# Mutating a nanobody against a Maioricimonas rarisocia protein

An isoleucine on a helix, flanked by charged residues, was the most distinctive feature of this site. The target was a Maioricimonas rarisocia protein annotated as "Signal peptide prediction", possibly just one domain of it, and the binder was a 115-residue nanobody. Every structure and outcome here came from computer modelling, with no assay behind it.

Target sequence: MGEPRLIHALRRTAGILWASPYTLLGLCIGGVGLCSGGRVRMRDGVIQFYDGGTKWFVQRLPGGQFALAITFGHVVLGQTDASLDISHRHELVHVRQYERWGPLFGPTYLLCSLVLWIMGRRPYRDNPFEVEAYEADRGV

Starting nanobody: QVQLVESGGGLVQAGGSLRLSCAASGFTPNPPAEAWYRQAPGKEREWVAAIIYYDGDIKYADSVKGRFTISRDNAKNTVYLQMNSLKPEDTAVYYCYVDIYNEYWGQGTQVTVSA

Numbering runs straight along each chain rather than following an antibody scheme. The isoleucine was target I86, initially covered by binder W47, A50, I52 and K59. Around it, binder Y37 hydrogen-bonded to target D85, while binder K59 and D62 formed salt bridges with target D137 and R89, respectively. CDR3 reached target K55, Q59, Q65 and A82.

A script chose the mutations, and each variant was built on the current lead and compared with it.

## D to L at position 99

Binder D99, in CDR3, had no consistent contact with the target. After its mutation to leucine, predicted affinity was higher, and this variant became the current lead.

L99 rested against target Q79, and new hydrogen bonds appeared, including one from binder Y97 to target T80, although a few other contacts faded. An unpaired carboxylate is costly to strip of water, so replacing it with a hydrocarbon that could pack probably helped.

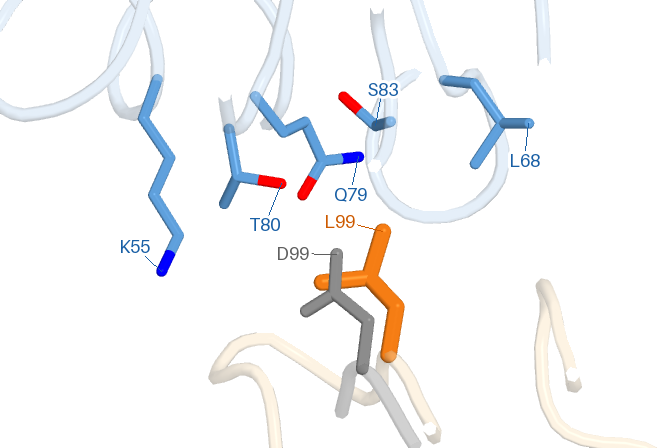
D to L at position 99 near target L68, Q79 and T80, with the old side chain gray, the new one orange and target residues blue. The close-ups each come from a single predicted structure, whose polar contacts are dashed; the text follows the consensus of the predictions, so the two can differ.

## Y to F at position 101

Binder Y101, in CDR3, hydrogen-bonded through its backbone to target K55 and Q59. Here phenylalanine kept predicted binding steady, and the lead stayed as it was.

F101 preserved both bonds and leaned on target Q65. The tyrosine hydroxyl seemed dispensable, as one would expect where the main chain does the bonding.

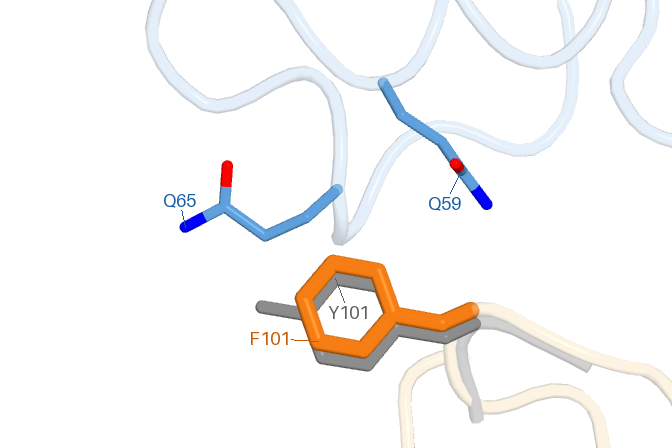
Y to F at position 101, beside target Q59 and Q65.

## Y to L at position 54

Binder Y54, in CDR2, lay against target F66. Leucine made the nanobody bind no differently in the prediction and was not kept.

L54 touched target Y124 instead, while binder Y53 took over the contact with F66. The neighboring ring may have compensated for the one removed.

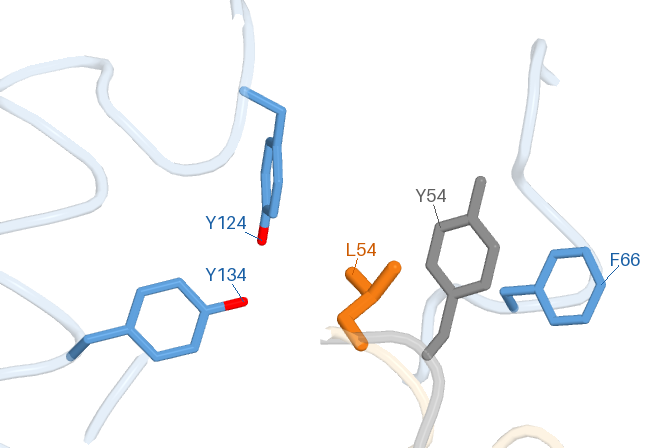
Y to L at position 54, with target F66, Y124 and Y134.

## L to F at position 99

Binder L99 sat against target Q79. So here's the deal with the phenylalanine variant: it was predicted to bind worse, and leucine stayed.

F99 reached target L68 as well as Q79, but the hydrogen bonds from binder Y97 to target T80 and from the binder Y101 backbone to target K55 disappeared. The larger ring probably nudged CDR3 out of place, costing more than the extra packing returned.

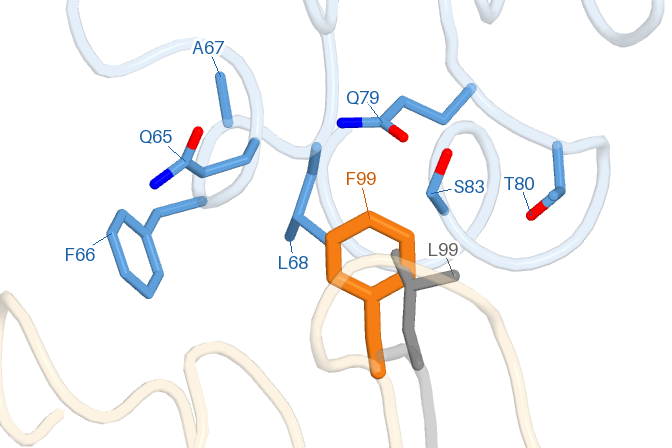
L to F at position 99, near target L68, Q79 and T80.

## D to S at position 57

Binder D57, in CDR2, touched target Y134 and sat near the like charge of target D137. Modelling suggested that with serine the binder retained its affinity, so the lead was unchanged.

S57 only grazed Y134, and binder K59 lost a hydrogen bond to the backbone of target I86. Any relief from repulsion may have been small or offset by those losses.

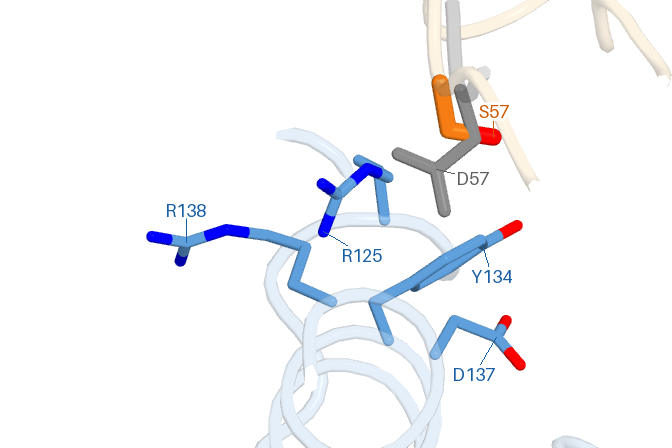
D to S at position 57, near target Y134 and D137.

## Y to D at position 54, D to S at 55, Y to S at 101, E to R at 103

In CDR2, binder Y54 contacted target F66, and binder D55 hydrogen-bonded to target Y134. In CDR3, Y101 bonded to target K55 and Q59, and E103 to target T80. Judged against the current lead, these four mutations greatly diminished predicted binding and were dropped.

Binder D54 and R103 found no stable partners, while S55 and S101 merely brushed target R125 and K55, respectively. Loosening two loops together probably did the damage, though no single mutation could be blamed.

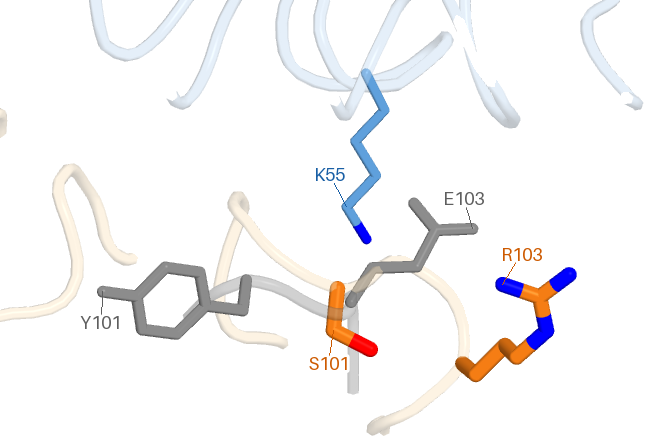
E to R at position 103 and Y to S at 101 with target K55, the old binder overlaid on the new pose.

## Y to I at position 54, D to L at 55, Y to T at 101, N to D at 102

Binder Y54 and D55 again started against target F66 and Y134, Y101 bonded to target K55 and Q59, and N102 also hydrogen-bonded to K55. After these mutations, computed affinity was about the same, and none was carried forward.

Binder I54 and L55 made only glancing contacts, but T101 kept both backbone bonds and D102 formed a salt bridge with target K55. Either the original CDR2 side chains mattered little, or CDR3 made up for them.

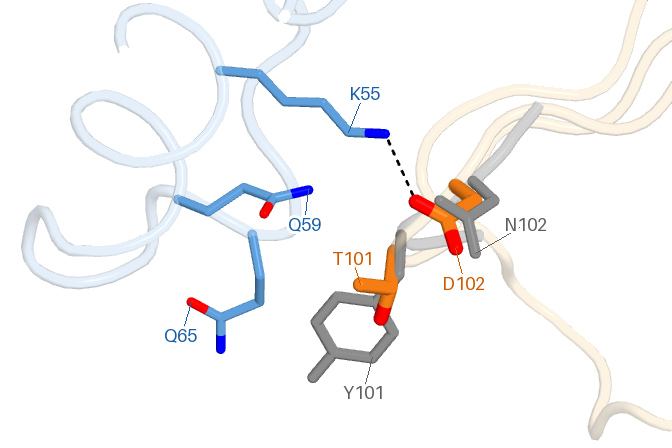
Y to T at position 101 and N to D at 102, with target K55, Q59 and Q65.

## P to V at position 32, Y to R at 97, L to I at 99, E to L at 103

Binder P32, in CDR1, touched target F66, and L99 touched target Q79. Binder Y97 and E103 both hydrogen-bonded to target T80, with Y97 also covering target A82 and I86. Here the combination sharply lowered predicted binding and was set aside.

The model could not place this variant reliably, so there were no contacts to read. Putting a charged arginine against nonpolar A82 and I86 was one plausible cause, but it was never tested alone.

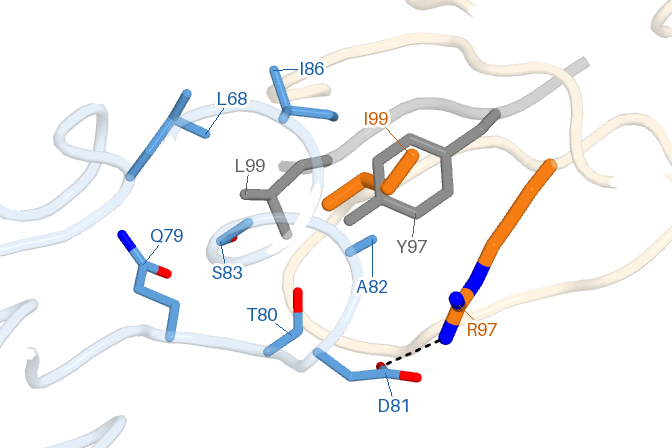
Y to R at position 97 and L to I at 99, near target Q79, T80, A82 and I86.

## P to I at position 32

Binder P32 lay against target F66. Isoleucine made the nanobody bind better in the model, and this variant became the current lead.

I32 settled against target L68, and binder R45 gained a salt bridge with target D81, while binder N102 and W105 lost contacts. A branched hydrophobic side chain likely suited the greasy loop holding L68, though removing proline may also have let CDR1 adjust.

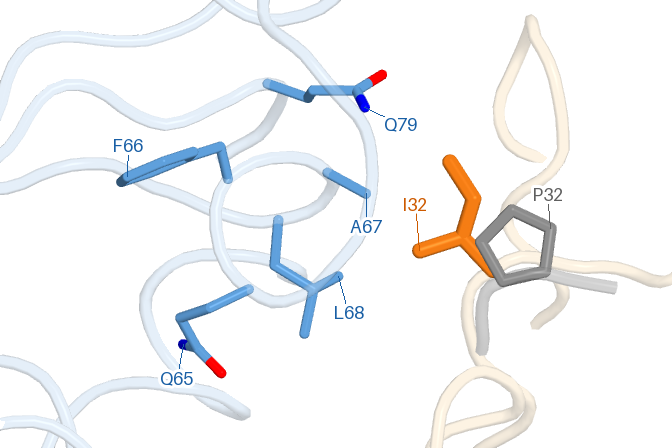
P to I at position 32, beside target F66, A67 and L68.

## K to Y at position 59

Binder K59, in CDR2, lay along target I86 and D137 and formed a salt bridge with the latter. The tyrosine variant was predicted to bind worse, so lysine stayed.

Y59 still touched D137 but lost the charge pairing and the I86 contact. Lysine apparently did two jobs, with its carbon chain covering the isoleucine and its tip meeting the acid.

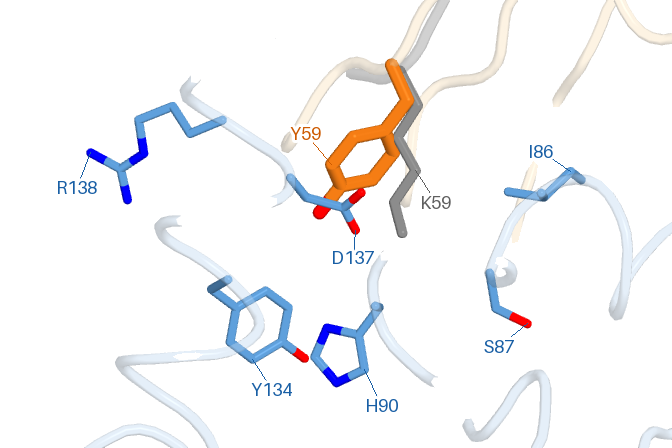
K to Y at position 59, near target I86, H90 and D137.

## E to D at position 103

Binder E103 rested on target T80 and hydrogen-bonded to it, close to the negative charge of target D81. Modelling suggested that affinity was retained with aspartate, and the lead did not change.

D103 still touched T80 but gave up the hydrogen bond and drew away from D81. The loss and the relief may have cancelled.

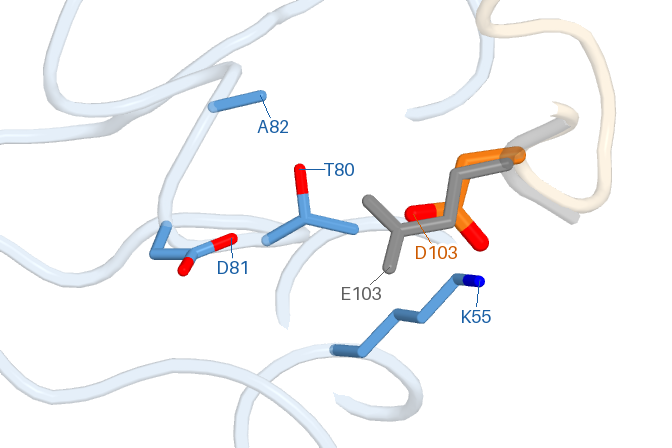
E to D at position 103, beside target T80 and D81.

## N to D at position 102

In this lead, binder N102 only skimmed target K55. Against that baseline, aspartate brought no change in predicted binding and was not adopted.

D102 did form a salt bridge with K55. Such pairs can add little when water competes for both charges, which may have happened here.

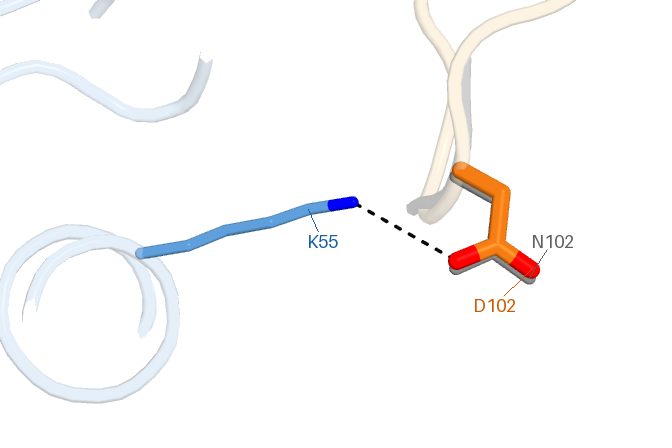
N to D at position 102, with target K55.

## I to V at position 32, I to T at 58, Y to D at 101, E to D at 103

Binder I32 touched target L68, and I58, in CDR2, had no lasting contact. Binder Y101 bonded to target K55 and Q59, and E103 to target T80. After all four mutations, predicted affinity was higher, and the set became the current lead.

V32 contacted both target F66 and L68, T58 stayed off the target, D101 kept the backbone bonds and D103 rested on T80. Binder R45 lost its salt bridge, and Y97 left target I86. Broader packing at 32 or an acid near target K55 might have helped, but the contacts did not single out a cause. Aspartate at 103 had been neutral alone.

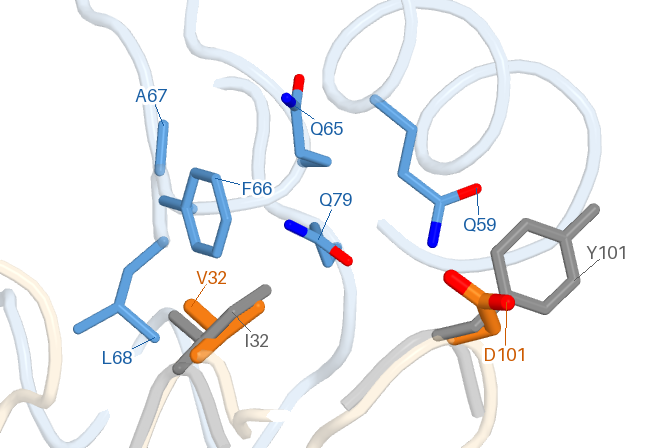
I to V at position 32 and Y to D at 101, near target Q59, F66 and L68.

## V to I at position 32, D to E at 101, N to D at 102, D to E at 103

Binder V32 covered target F66 and L68, D101 bonded to target K55 and Q59, N102 grazed K55, and D103 touched target T80. Here these conservative mutations held computed binding steady and were not kept.

I32 added a contact with target Q65, E101 kept the backbone bonds and D102 paired with K55. However, E103 approached the like charge of target D81, and binder L99 slipped off target Q79. Small gains and losses plausibly balanced.

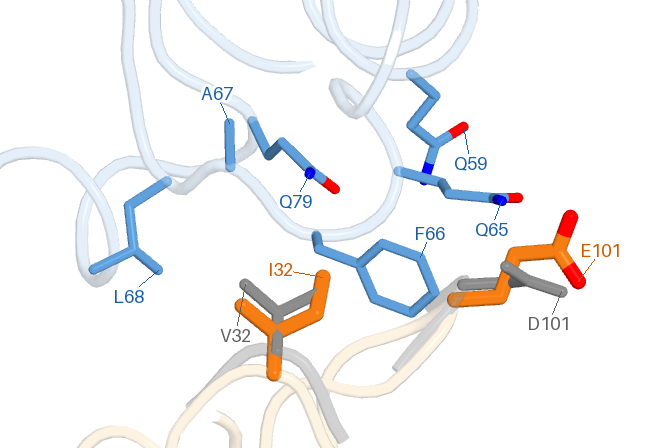
V to I at position 32 and D to E at 101, with target Q59, Q65, F66 and L68.

## P to E at position 31, D to S at 57, L to F at 99, D to S at 101

Binder P31, in CDR1, had no regular partner, and D57 sat near target D137. Binder L99 touched target Q79, and D101 bonded to target K55 and Q59. These mutations made the nanobody bind far worse in the prediction and were discarded.

No trustworthy complex emerged. Phenylalanine at 99 was a suspect, having hurt on its own, whereas serine at 57 had been neutral. The other two were never isolated.

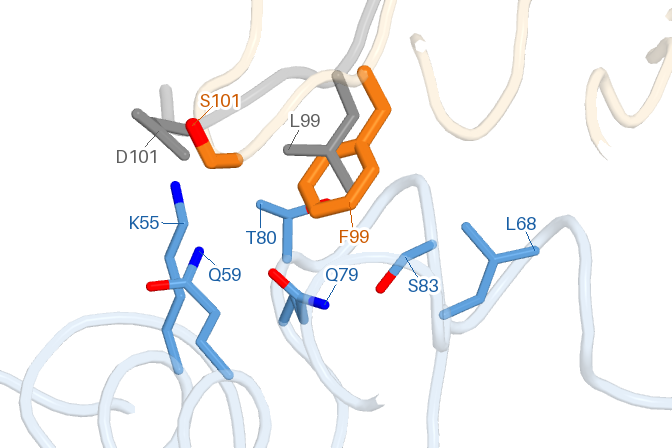
L to F at position 99 and D to S at 101, near target K55, Q59 and Q79.

## K to Y at position 59, on the updated lead

Binder K59 still lay along target I86 and paired with target D137. In this background, the tyrosine variant was predicted to bind worse, and lysine remained.

Y59 again touched only D137, and binder A35 also lost contact with I86. The repeat supported the idea that a neutral ring could not do lysine's two jobs.

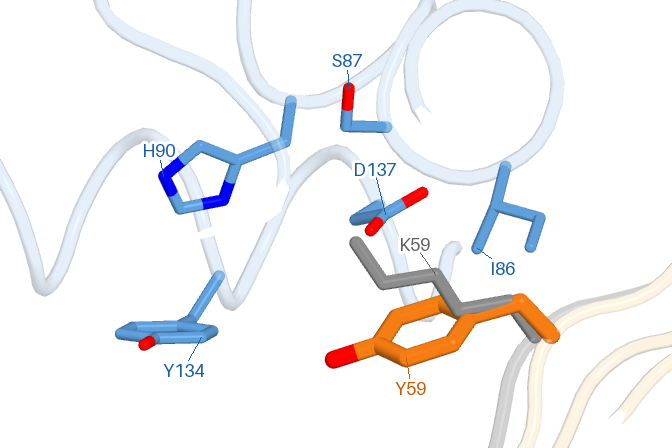
K to Y at position 59, with target I86, Y134 and D137.

## Y to N at position 53, K to G at 59, N to S at 102, D to W at 103

Binder Y53 had no persistent contact, while K59 engaged target I86 and D137. Binder N102 brushed target K55, and D103 touched target T80. Modelling suggested a large loss of affinity upon these mutations, so the lead stood.

The variant's placement was too uncertain to interpret. Glycine removed the whole side chain at 59, a likely liability, but the bulky tryptophan or the other mutations could have contributed.

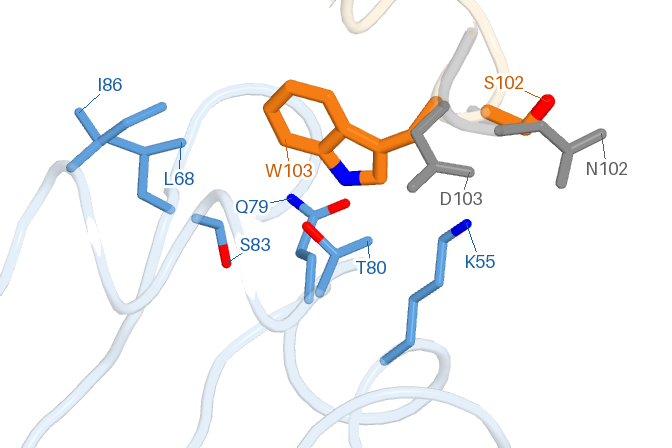
D to W at position 103 and N to S at 102 near target K55 and T80, the variant overlaid on the earlier design's pose.

## K to R at position 59

Binder K59 supplied its packing against target I86 and its salt bridge with target D137. Judged against the current lead, arginine conferred no change in predicted binding and was not adopted.

R59 kept the salt bridge, hydrogen-bonded to the I86 backbone and touched target H90, while binder D103 left target T80. Preserving a long, positive side chain probably explained why arginine was tolerated where tyrosine was not.

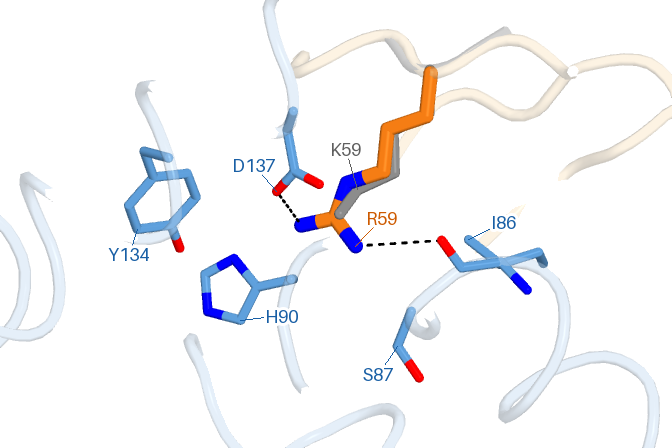
K to R at position 59, near target I86, H90 and D137.

## The final design

The best design carried five mutations: P to V at position 32, I to T at 58, D to L at 99, Y to D at 101 and E to D at 103. It was predicted to bind far better than the starting nanobody, with a confidently modelled interface.

Final sequence: QVQLVESGGGLVQAGGSLRLSCAASGFTPNPVAEAWYRQAPGKEREWVAAIIYYDGDTKYADSVKGRFTISRDNAKNTVYLQMNSLKPEDTAVYYCYVLIDNDYWGQGTQVTVSA

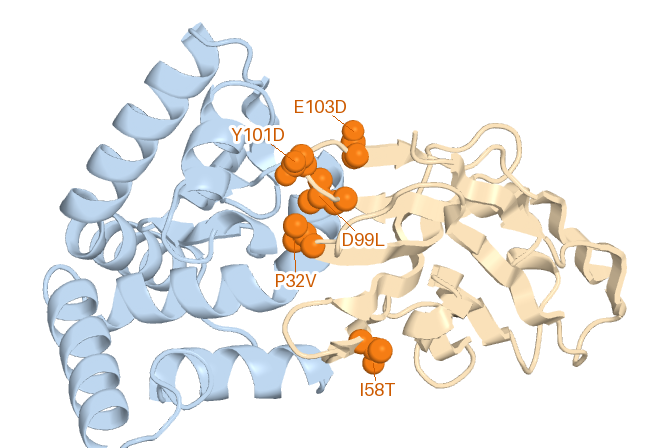
The final complex, with the target pale blue, the binder pale orange and side chains differing from the start as orange spheres.

## What this target wants from a binder

The predictions favored a nonpolar cover over target I86, supplied by binder A35, W47 and A50, with binder Y37 and Y97 holding target A82, D85 and T80 between them. None of these was mutated alone, so their importance was inferred from contacts, as was that of the salt bridges from binder D55 to target R125 and binder D62 to target R89.

The clearest preferences were for lysine or arginine at binder position 59 facing target D137, leucine at 99 against target Q79, and valine or isoleucine at 32 beside target F66 and L68. Position 101 bonded through its backbone and accepted varied side chains, although serine appeared only in variants predicted to be far worse. Either acid suited position 103, and single mutations at 54, 57 and 102 made little difference.

The predictions argued against tyrosine at 59, aspartate or phenylalanine at 99, and drastic changes to several contacting side chains at once. They favored added packing that left the CDR3 hydrogen bonds in place.